The target was a nucleoside deaminase from Actinomycetes.

Target sequence: MEFKVGQIFATDEEKLQVAIAEAHLGLAEGGIPIGAALFDDQGRLLGSGRNRRVQDGDASMHGETSAFRNAGRQRSYRKVTLATSLSPCWYCSGLIRQFGIGRVIVGDDKNFMGGQDWVAEHGAEVHVLNDPGLIEIMGEFIDANHELWFEDIGKD

Starting nanobody (VHH) binder, numbered sequentially along the chain: QVQLVESGGGLVQAGGSLRLSCTASGRTSGIKVMAWFRQAPGKERDRVSAIFWKTGVPWYHDSVKGRFTISRDNAKNTVYLQMNSLKPEDTAVYYCAASERYYTVKEEYYDYWGQGTQVTVSS

The predicted pose of the binder on its target:
Amino acid sequence: MEFKVGQIFATDEEKLQVAIAEAHLGLAEGGIPIGAALFDDQGRLLGSGRNRRVQDGDASMHGETSAFRNAGRQRSYRKVTLATSLSPCWYCSGLIRQFGIGRVIVGDDKNFMGGQDWVAEHGAEVHVLNDPGLIEIMGEFIDANHELWFEDIGKD
Amino acid sequence: QVQLVESGGGLVQAGGSLRLSCTASGRTSGIKVMAWFRQAPGKERDRVSAIFWKTGVPWYHDSVKGRFTISRDNAKNTVYLQMNSLKPEDTAVYYCAASERYYTVKEEYYDYWGQGTQVTVSS
């Protein structure tokens, strides 16, 4: 399954598939399986990315921040949709708040609950899909890589 | 228990193409990832490509990206590796592998292995 910048995605489930694909690629690379993607108000893919802690040695590159960087400079984010495979942490929730990202699609809030309620309380529409496949993959990863996961969420 | 049987290897000229197949039989319901590895003479066995079984998301080693395509047919429990623009450096024994885990970066994470099929690319 391949996705291209500029491709149109009609539904939230379809948008989440981009984040799912990024999460799978991260896992195949030996990294943390968290992916994300940004879409404009027409459903056009702007950019996608995945956690780069392991692959690049860069703790600041979460799935959301990676996708944000790869989408390139946008004039406004208020009509942007962010799809993420896992509930955004406090750091990435701050990114959502800072730029007023208007919609957030969350693939998994069972393995981790970050700042999604905070962003919803302050203007973002949040749609939690809780994809069973994402929950299973992230759950397996956390169980097998407990120390790496705690490192990434600041509980080391 | 799962058995993996590869086919499709052979001798081909540089620039040519081959398609490898690997069929899984037995208790296959637990398979999460299938992959192709290769081992050239005197070298370690390296992962060439992998596919997440349920979603079909593929992964490729940089050395084959753009030339090789992995795909699967879930109804037949079969994974394919389409190898195009073959180079002498692609010469190796190619192994099919399957894992009941999602985290499959290294060969030690694969539970089942085929016997291998020889691919030889002549200049």

All structures and binding effects described here were computed rather than measured and, however plausible, remain predictions.

## Round 1: T55S and V57A

The predicted effect of T55S and V57A on binding, judged against the starting design, was a large reduction. In the binder's CDR2, T55 had hydrogen-bonded to and rested against target H24, while V57 had packed on target A21, H24 and L25. With both side chains shortened, the binder could not be placed reliably. Reduced coverage of this target helix was a plausible cause, and the starting design was kept.

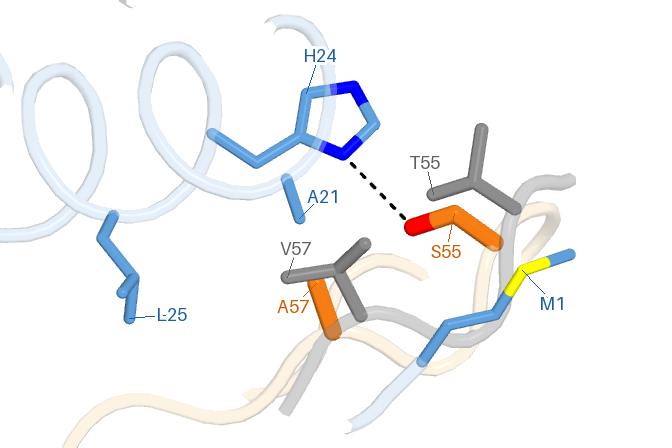
Binder mutations V57A and T55S, with old side chains in gray, new ones in orange and target M1, A21, H24 and L25 in blue. Dashes in these pictures mark polar contacts in a single prediction; the description keeps to bonds found in a majority of the models.

## Round 2: F52Y and T55A

The F52Y/T55A variant was predicted to bind less tightly than the starting design. In CDR2, Y52 kept the phenylalanine's packing on target H24, L27 and A28 and added a hydrogen bond to the A28 backbone. Binder A55 still touched target H24 but lacked the threonine's hydrogen bond. The cost may have come from the smaller side chain at 55, from placing a hydroxyl in a largely nonpolar contact at 52, or from both. Neither mutation was retained.

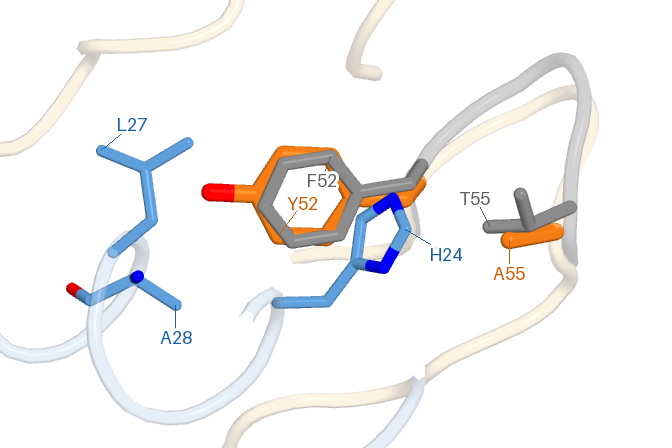
Binder mutations F52Y and T55A with target H24, L27 and A28.

## Round 3: V57S

For V57S, predicted binding to the target was much lower. The CDR2 valine had lain across target A21, H24 and L25, whereas the serine variant had no dependable binding pose. Because this mutation stood alone, it suggested that this patch of helix needed the nonpolar bulk that a small, polar serine lacks. Valine was kept.

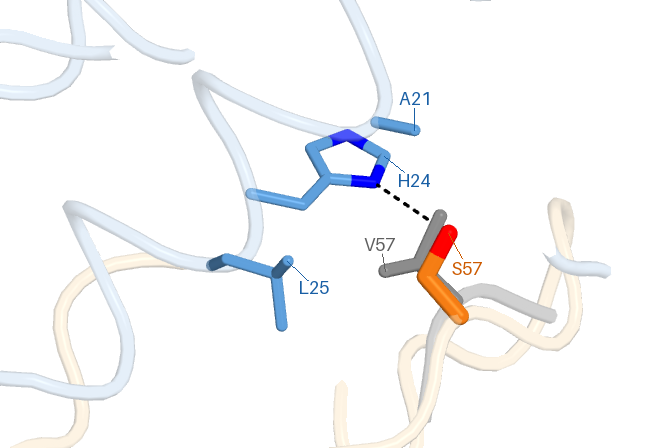
Binder mutation V57S with target A21, H24 and L25.

## Round 4: R101S and Y103A

With R101S and Y103A in CDR3, affinity was expected to decrease. Binder position 101 only grazed the target before and after. Y103, however, had packed on target L27 and G30 and hydrogen-bonded through its backbone to target E140, which A103 merely brushed. Binder V105 also lost contact with target G30, although binder K32 gained a salt bridge to target E140. The lost packing seemed the likeliest explanation, and the pair was discarded.

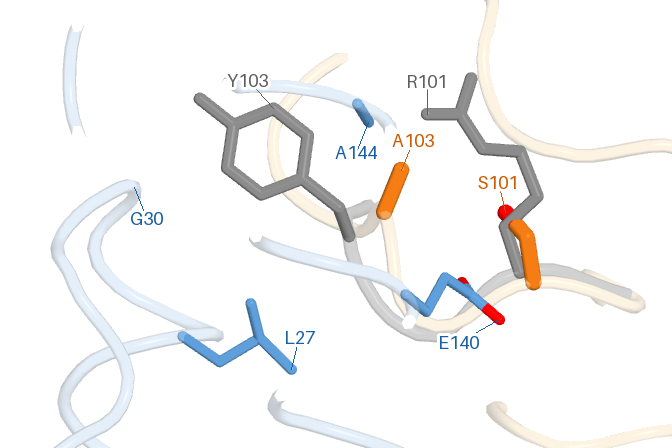
Binder mutations Y103A and R101S with target L27, G30, E140 and A144.

## Round 5: T104A

The computed effect of T104A on binding, relative to the starting design, was an improvement. Neither threonine nor alanine at this CDR3 position made lasting contact with the target, so the contacts did not explain the gain. An indirect effect on the shape of the loop was possible. The T104A variant became the best design so far.

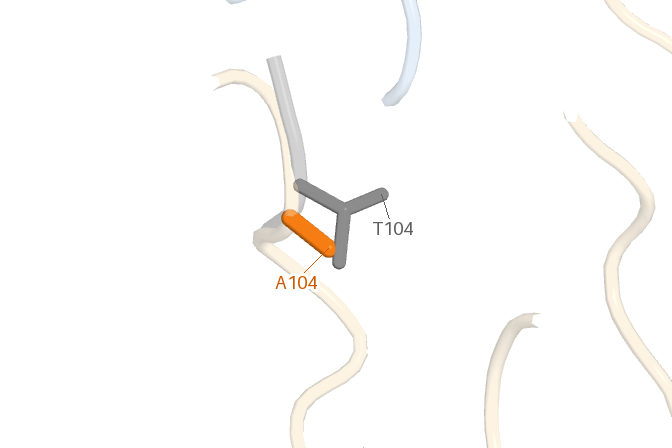
Binder mutation T104A, with no target residue near enough to be drawn.

## Round 6: R101S and Y103R

The modelled complex with the R101S/Y103R variant was far weaker than that with the best design so far. Binder R101 had scarcely reached target E140, while Y103 had packed against target L27, G30 and F141 and bonded through its backbone to E140. No convincing pose emerged for the variant, which was dropped. A charged arginine probably suited that nonpolar patch poorly, although R101S could have contributed.

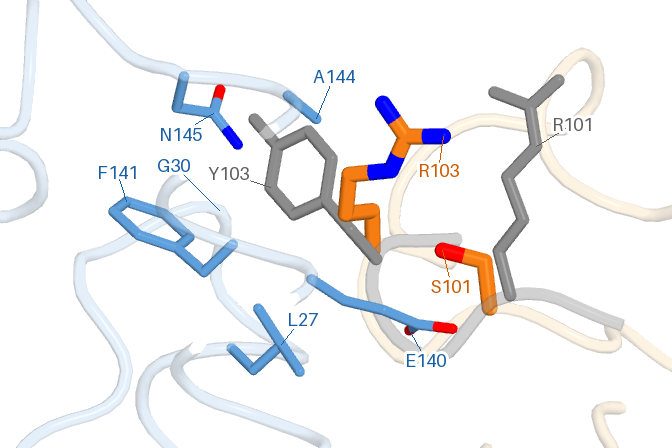
Binder mutations Y103R and R101S with target residues including L27, G30, E140 and F141.

## Round 7: F52V and Y102M

For F52V with Y102M, computed binding was much lower. Binder F52 had covered target H24, L27 and A28. In CDR3, Y102 had lain along target E136, I137 and E140, hydrogen-bonding to E136 and, through its backbone, to E140. The variant's position on the target was uncertain. Removing both aromatic rings may have loosened the hold on both helical segments at once, and neither mutation was carried forward.

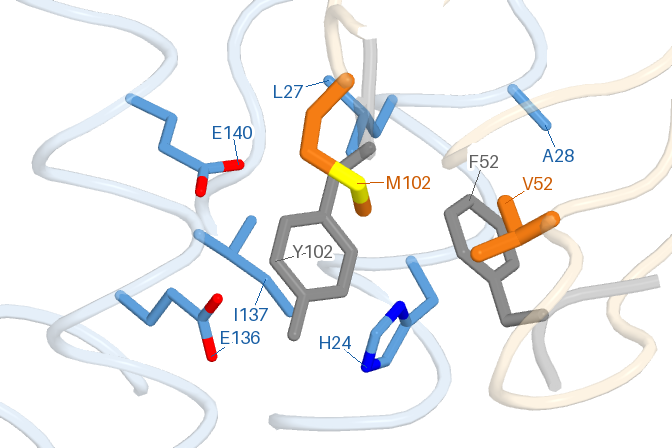
Binder mutations Y102M and F52V with target H24, L27, A28, E136, I137 and E140.

## Round 8: F52Y and Y102G

With F52Y and Y102G, affinity was expected to fall sharply. Glycine removed the binder side chain that had packed on target E136, I137 and E140, while tyrosine added a hydroxyl to the ring facing target H24, L27 and A28. No reliable complex was obtained. Since a variant with F52Y had kept its pose in round 2, the missing ring and added flexibility at 102 were the more likely problem. The pair was rejected.

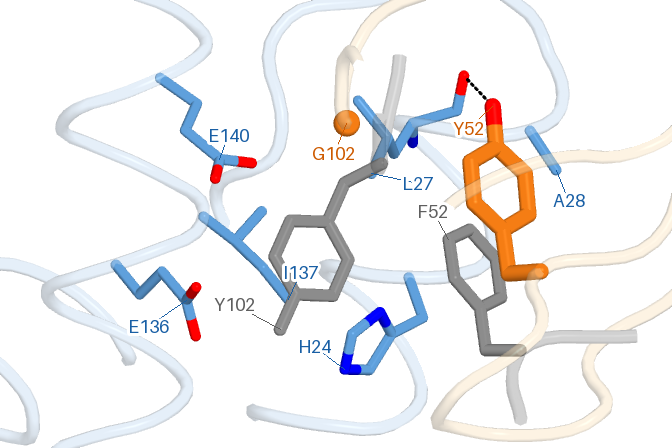
Binder mutations Y102G and F52Y with target H24, L27, A28, E136, I137 and E140.

## Round 9: F52M and V57L

Judged against the best design so far, the predicted effect of F52M and V57L was a large reduction in binding. Binder M52 kept contact with target H24 but lost L27 and A28. Binder L57 stayed on target A21 and H24 but exchanged L25 for M1, and binder T55 lost its hydrogen bond to H24. Both replacements were hydrophobic, which suggested that shape also mattered along this helix. They were not kept.

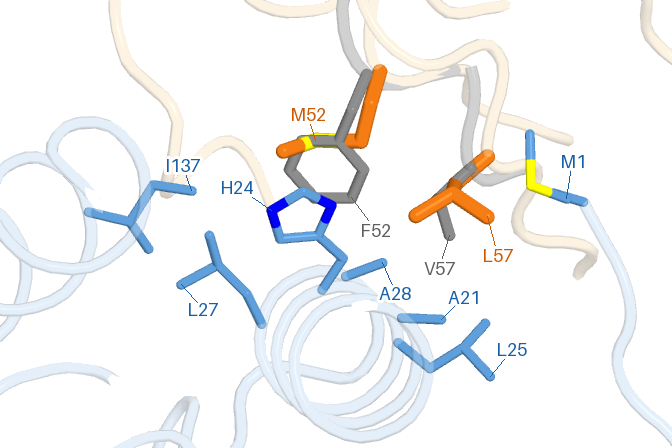
Binder mutations V57L and F52M with target residues including M1, A21, H24, L25, L27 and A28.

## Round 10: T55V and Y103M

The T55V/Y103M variant was predicted to bind more tightly than the best design so far. Binder V55, similar in shape to threonine, kept the packing on target H24 without the hydrogen bond. Binder M103 stayed on target L27 and F141 and reached A144, giving up the G30 contact and the backbone hydrogen bond to E140. Nonpolar side chains may have fitted these surfaces with less cost in shedding water, though neither mutation could be credited separately. Both were carried forward with T104A.

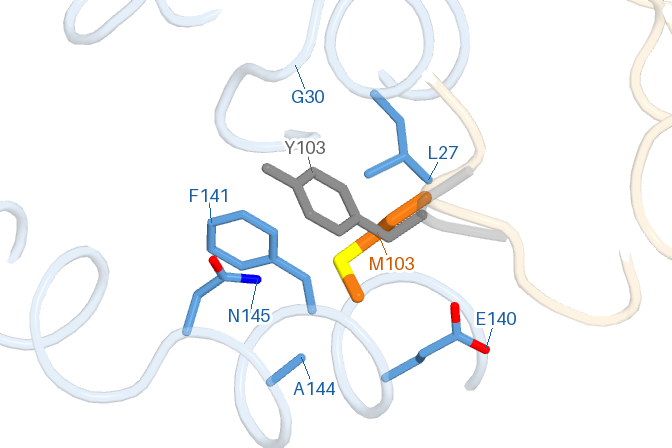
Binder mutation Y103M with target L27, G30, E140, F141, A144 and N145.

## Round 11: V55P and Y102G

For V55P with Y102G, modelled binding was much lower. Binder P55 packed on target M1 as well as H24. Binder G102 kept only the backbone hydrogen bond to target E140, losing the tyrosine's packing on E136, I137 and E140 and its hydrogen bond to E136. New salt bridges from K32 in the binder's CDR1 to target E136 and E140 apparently did not compensate. Proline may also have strained CDR2, and the variant was set aside.

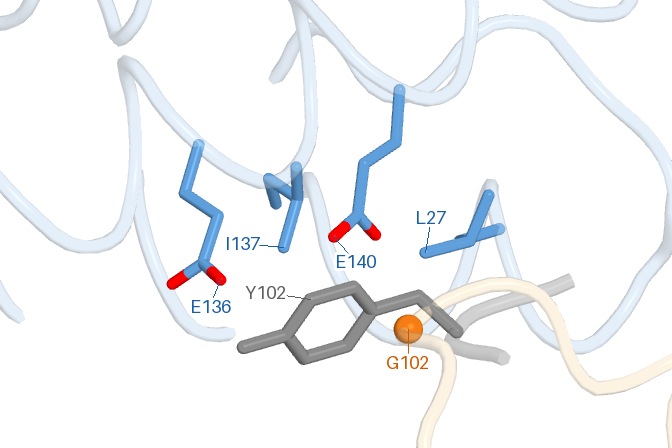
Binder mutation Y102G with target L27, E136, I137 and E140.

## Round 12: F52I and V55T

With F52I and V55T, affinity was expected to drop steeply. Binder F52 and V55 had both leaned on target H24, with the ring extending over L27 and A28, but the variant could not be positioned with confidence. Threonine at 55 had supported a defined interface in earlier designs, so replacing the flat ring with a branched isoleucine was the likelier cause. The best design so far was unchanged.

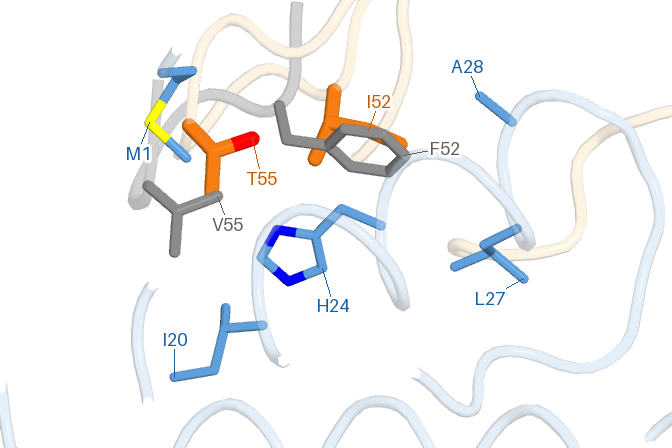
Binder mutations F52I and V55T with target M1, I20, H24, L27 and A28.

## Round 13: G56P and P58A

The modelled effect of G56P and P58A on binding, relative to the best design so far, was an improvement. In CDR2, G56 had only brushed target M1, whereas P56 packed against it and formed a hydrogen bond between their backbones. Binder P58 had lightly touched target M1 and L25, and A58 retained a faint contact with L25. Binder M103 shifted from target A144 to G30. Either the new contacts or a change in the loop's backbone preferences could have helped, and both mutations were adopted.

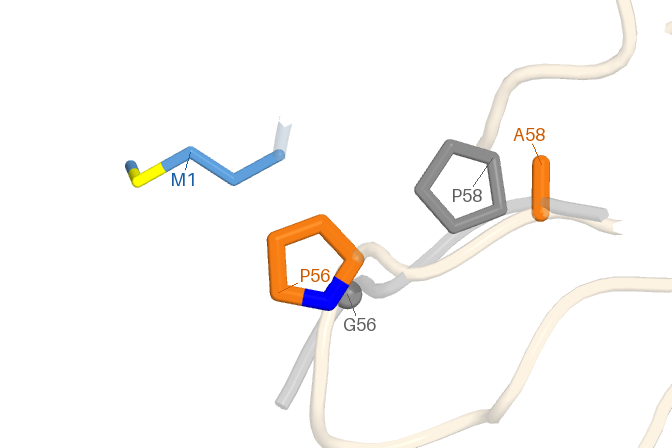
Binder mutations G56P and P58A with target M1.

## Round 14: S99P and Y102F

The S99P/Y102F variant was computed to bind less tightly than the best design so far. CDR3 position 99 made no persistent target contact in either form. Binder F102 preserved the packing on target L27, E136, I137 and E140 but lost the hydrogen bonds to E136 and E140. Binder M103 left target G30, while binder K32 gained a salt bridge to target E136. The missing hydroxyl or a proline-induced shift in CDR3 could have been responsible, and the pair was not retained.

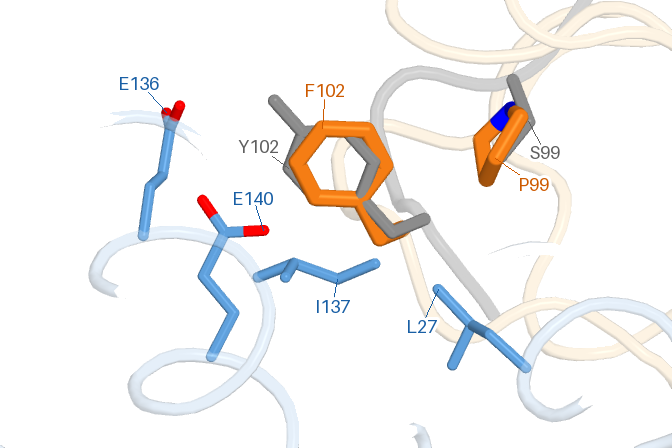
Binder mutations Y102F and S99P with target L27, E136, I137 and E140.

## Round 15: Y102F

For Y102F alone, predicted binding was about steady. Binder F102 lost the hydrogen bond to target E136 and the contact with L27, but kept its packing on E136, I137 and E140 and its backbone bond to E140. The ring thus appeared to matter more than the hydroxyl, and the loss in round 14 probably depended on S99P. Tyrosine remained in the best design so far.

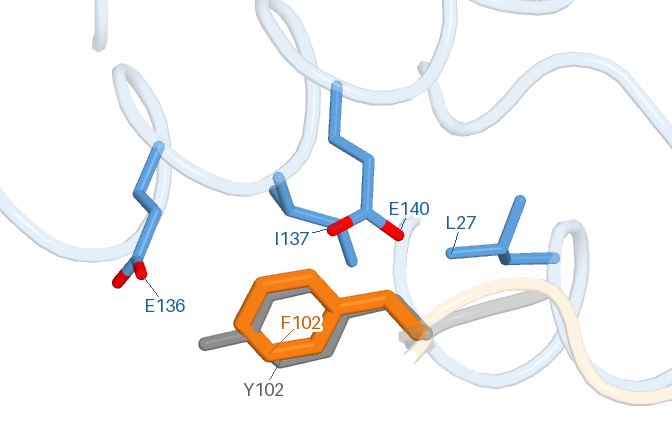
Binder mutation Y102F with target L27, E136, I137 and E140.

## Round 16: V55L and Y102K

With V55L and Y102K, affinity was expected to decrease greatly. Binder L55 still rested on target H24. Despite its positive charge, binder K102 did not pair with target E136 or E140; it hydrogen-bonded to H24 and packed on H24 and I137. Elsewhere, binder K32 formed a salt bridge with target E136, binder W59 reached target E29, and binder M103 moved from target G30 to A144. Lysine probably could not replace the ring's broad contact, although the larger leucine may have added to the loss. Both mutations were discarded.

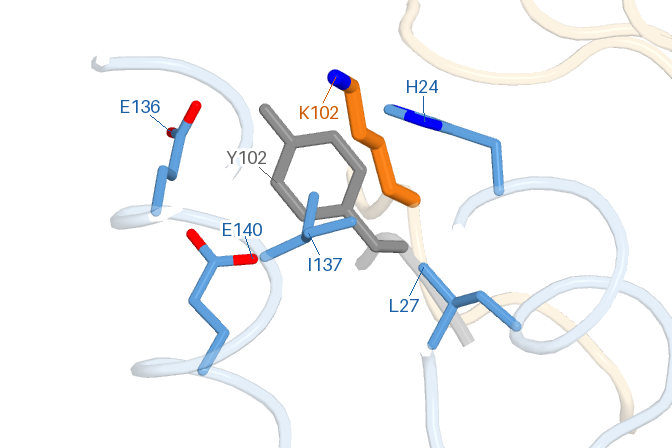
Binder mutation Y102K with target H24, L27, E136, I137 and E140.

## Round 17: P56G

The predicted effect of P56G on binding, judged against the best design so far, was roughly neutral. Restoring glycine in CDR2 removed the packing and backbone hydrogen bond with target M1, leaving only a glancing touch. Those contacts therefore seemed to add little, and P58A, which was still present, was the more probable source of the gain in round 13. Proline was left in place.

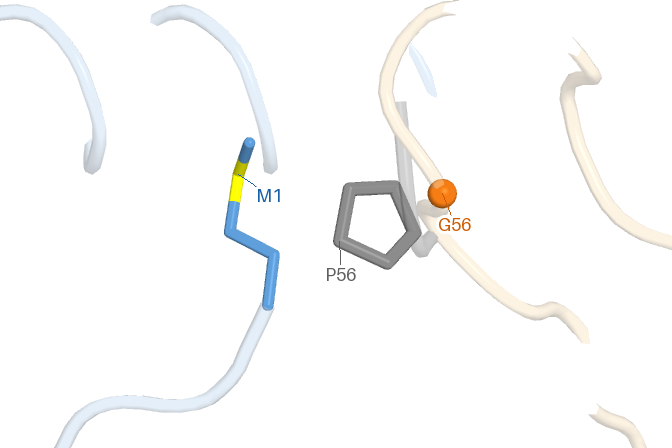
Binder mutation P56G with target M1.

## Round 18: F52Y and V55I

The modelled complex with the F52Y/V55I variant was weaker than that with the best design so far. Binder Y52 packed on target H24 and A28 and hydrogen-bonded to their backbones, but lost contact with L27. Binder I55 touched target M1 as well as H24, and binder W59 gained contact with target E29. As in round 2, the added hydrogen bonding may not have repaid the cost of burying a hydroxyl, though the role of isoleucine was unresolved. The pair was not adopted.

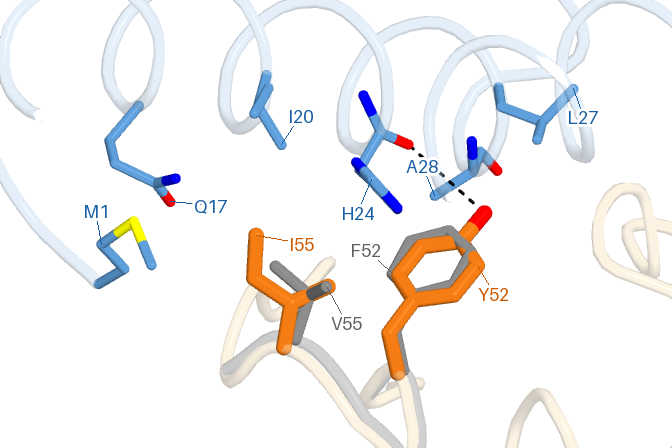
Binder mutations F52Y and V55I with target M1, Q17, I20, H24, L27 and A28.

## Final design and target preferences

The best design overall came from round 13. It carried T55V, G56P, P58A, Y103M and T104A, had a confidently modelled interface and was predicted to bind far better than the starting design.

Final sequence: QVQLVESGGGLVQAGGSLRLSCTASGRTSGIKVMAWFRQAPGKERDRVSAIFWKVPVAWYHDSVKGRFTISRDNAKNTVYLQMNSLKPEDTAVYYCAASERYMAVKEEYYDYWGQGTQVTVSS

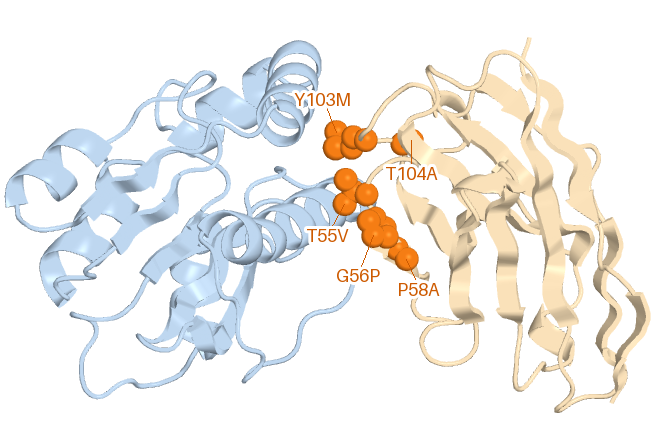
The whole final complex, with the target in pale blue, the binder in pale orange and side chains that differ from the start as orange spheres.

The predictions favored a closely fitted, mostly nonpolar binder surface against the target's helices around H24 and E140. In CDR2, this meant phenylalanine at 52 over target H24, L27 and A28, valine at 57 over target A21, H24 and L25, and valine at 55 beside target H24. In CDR3, it meant tyrosine or phenylalanine at 102 along target E136, I137 and E140, and a sizeable uncharged residue such as methionine at 103 against target L27, G30 and F141. The preferences at binder positions 52, 55 and 103 rested on paired mutations only. Binder R47 and W59 also contacted target A28 but were never varied. Alanine was favored at binder position 104 and probably at 58, despite little or no contact.

The predictions argued against shrinking binder V57, replacing F52, removing the ring at 102, placing alanine or arginine at 103, or introducing proline at 99. Extra hydrogen bonds and salt bridges did not rescue variants that lost the central packing.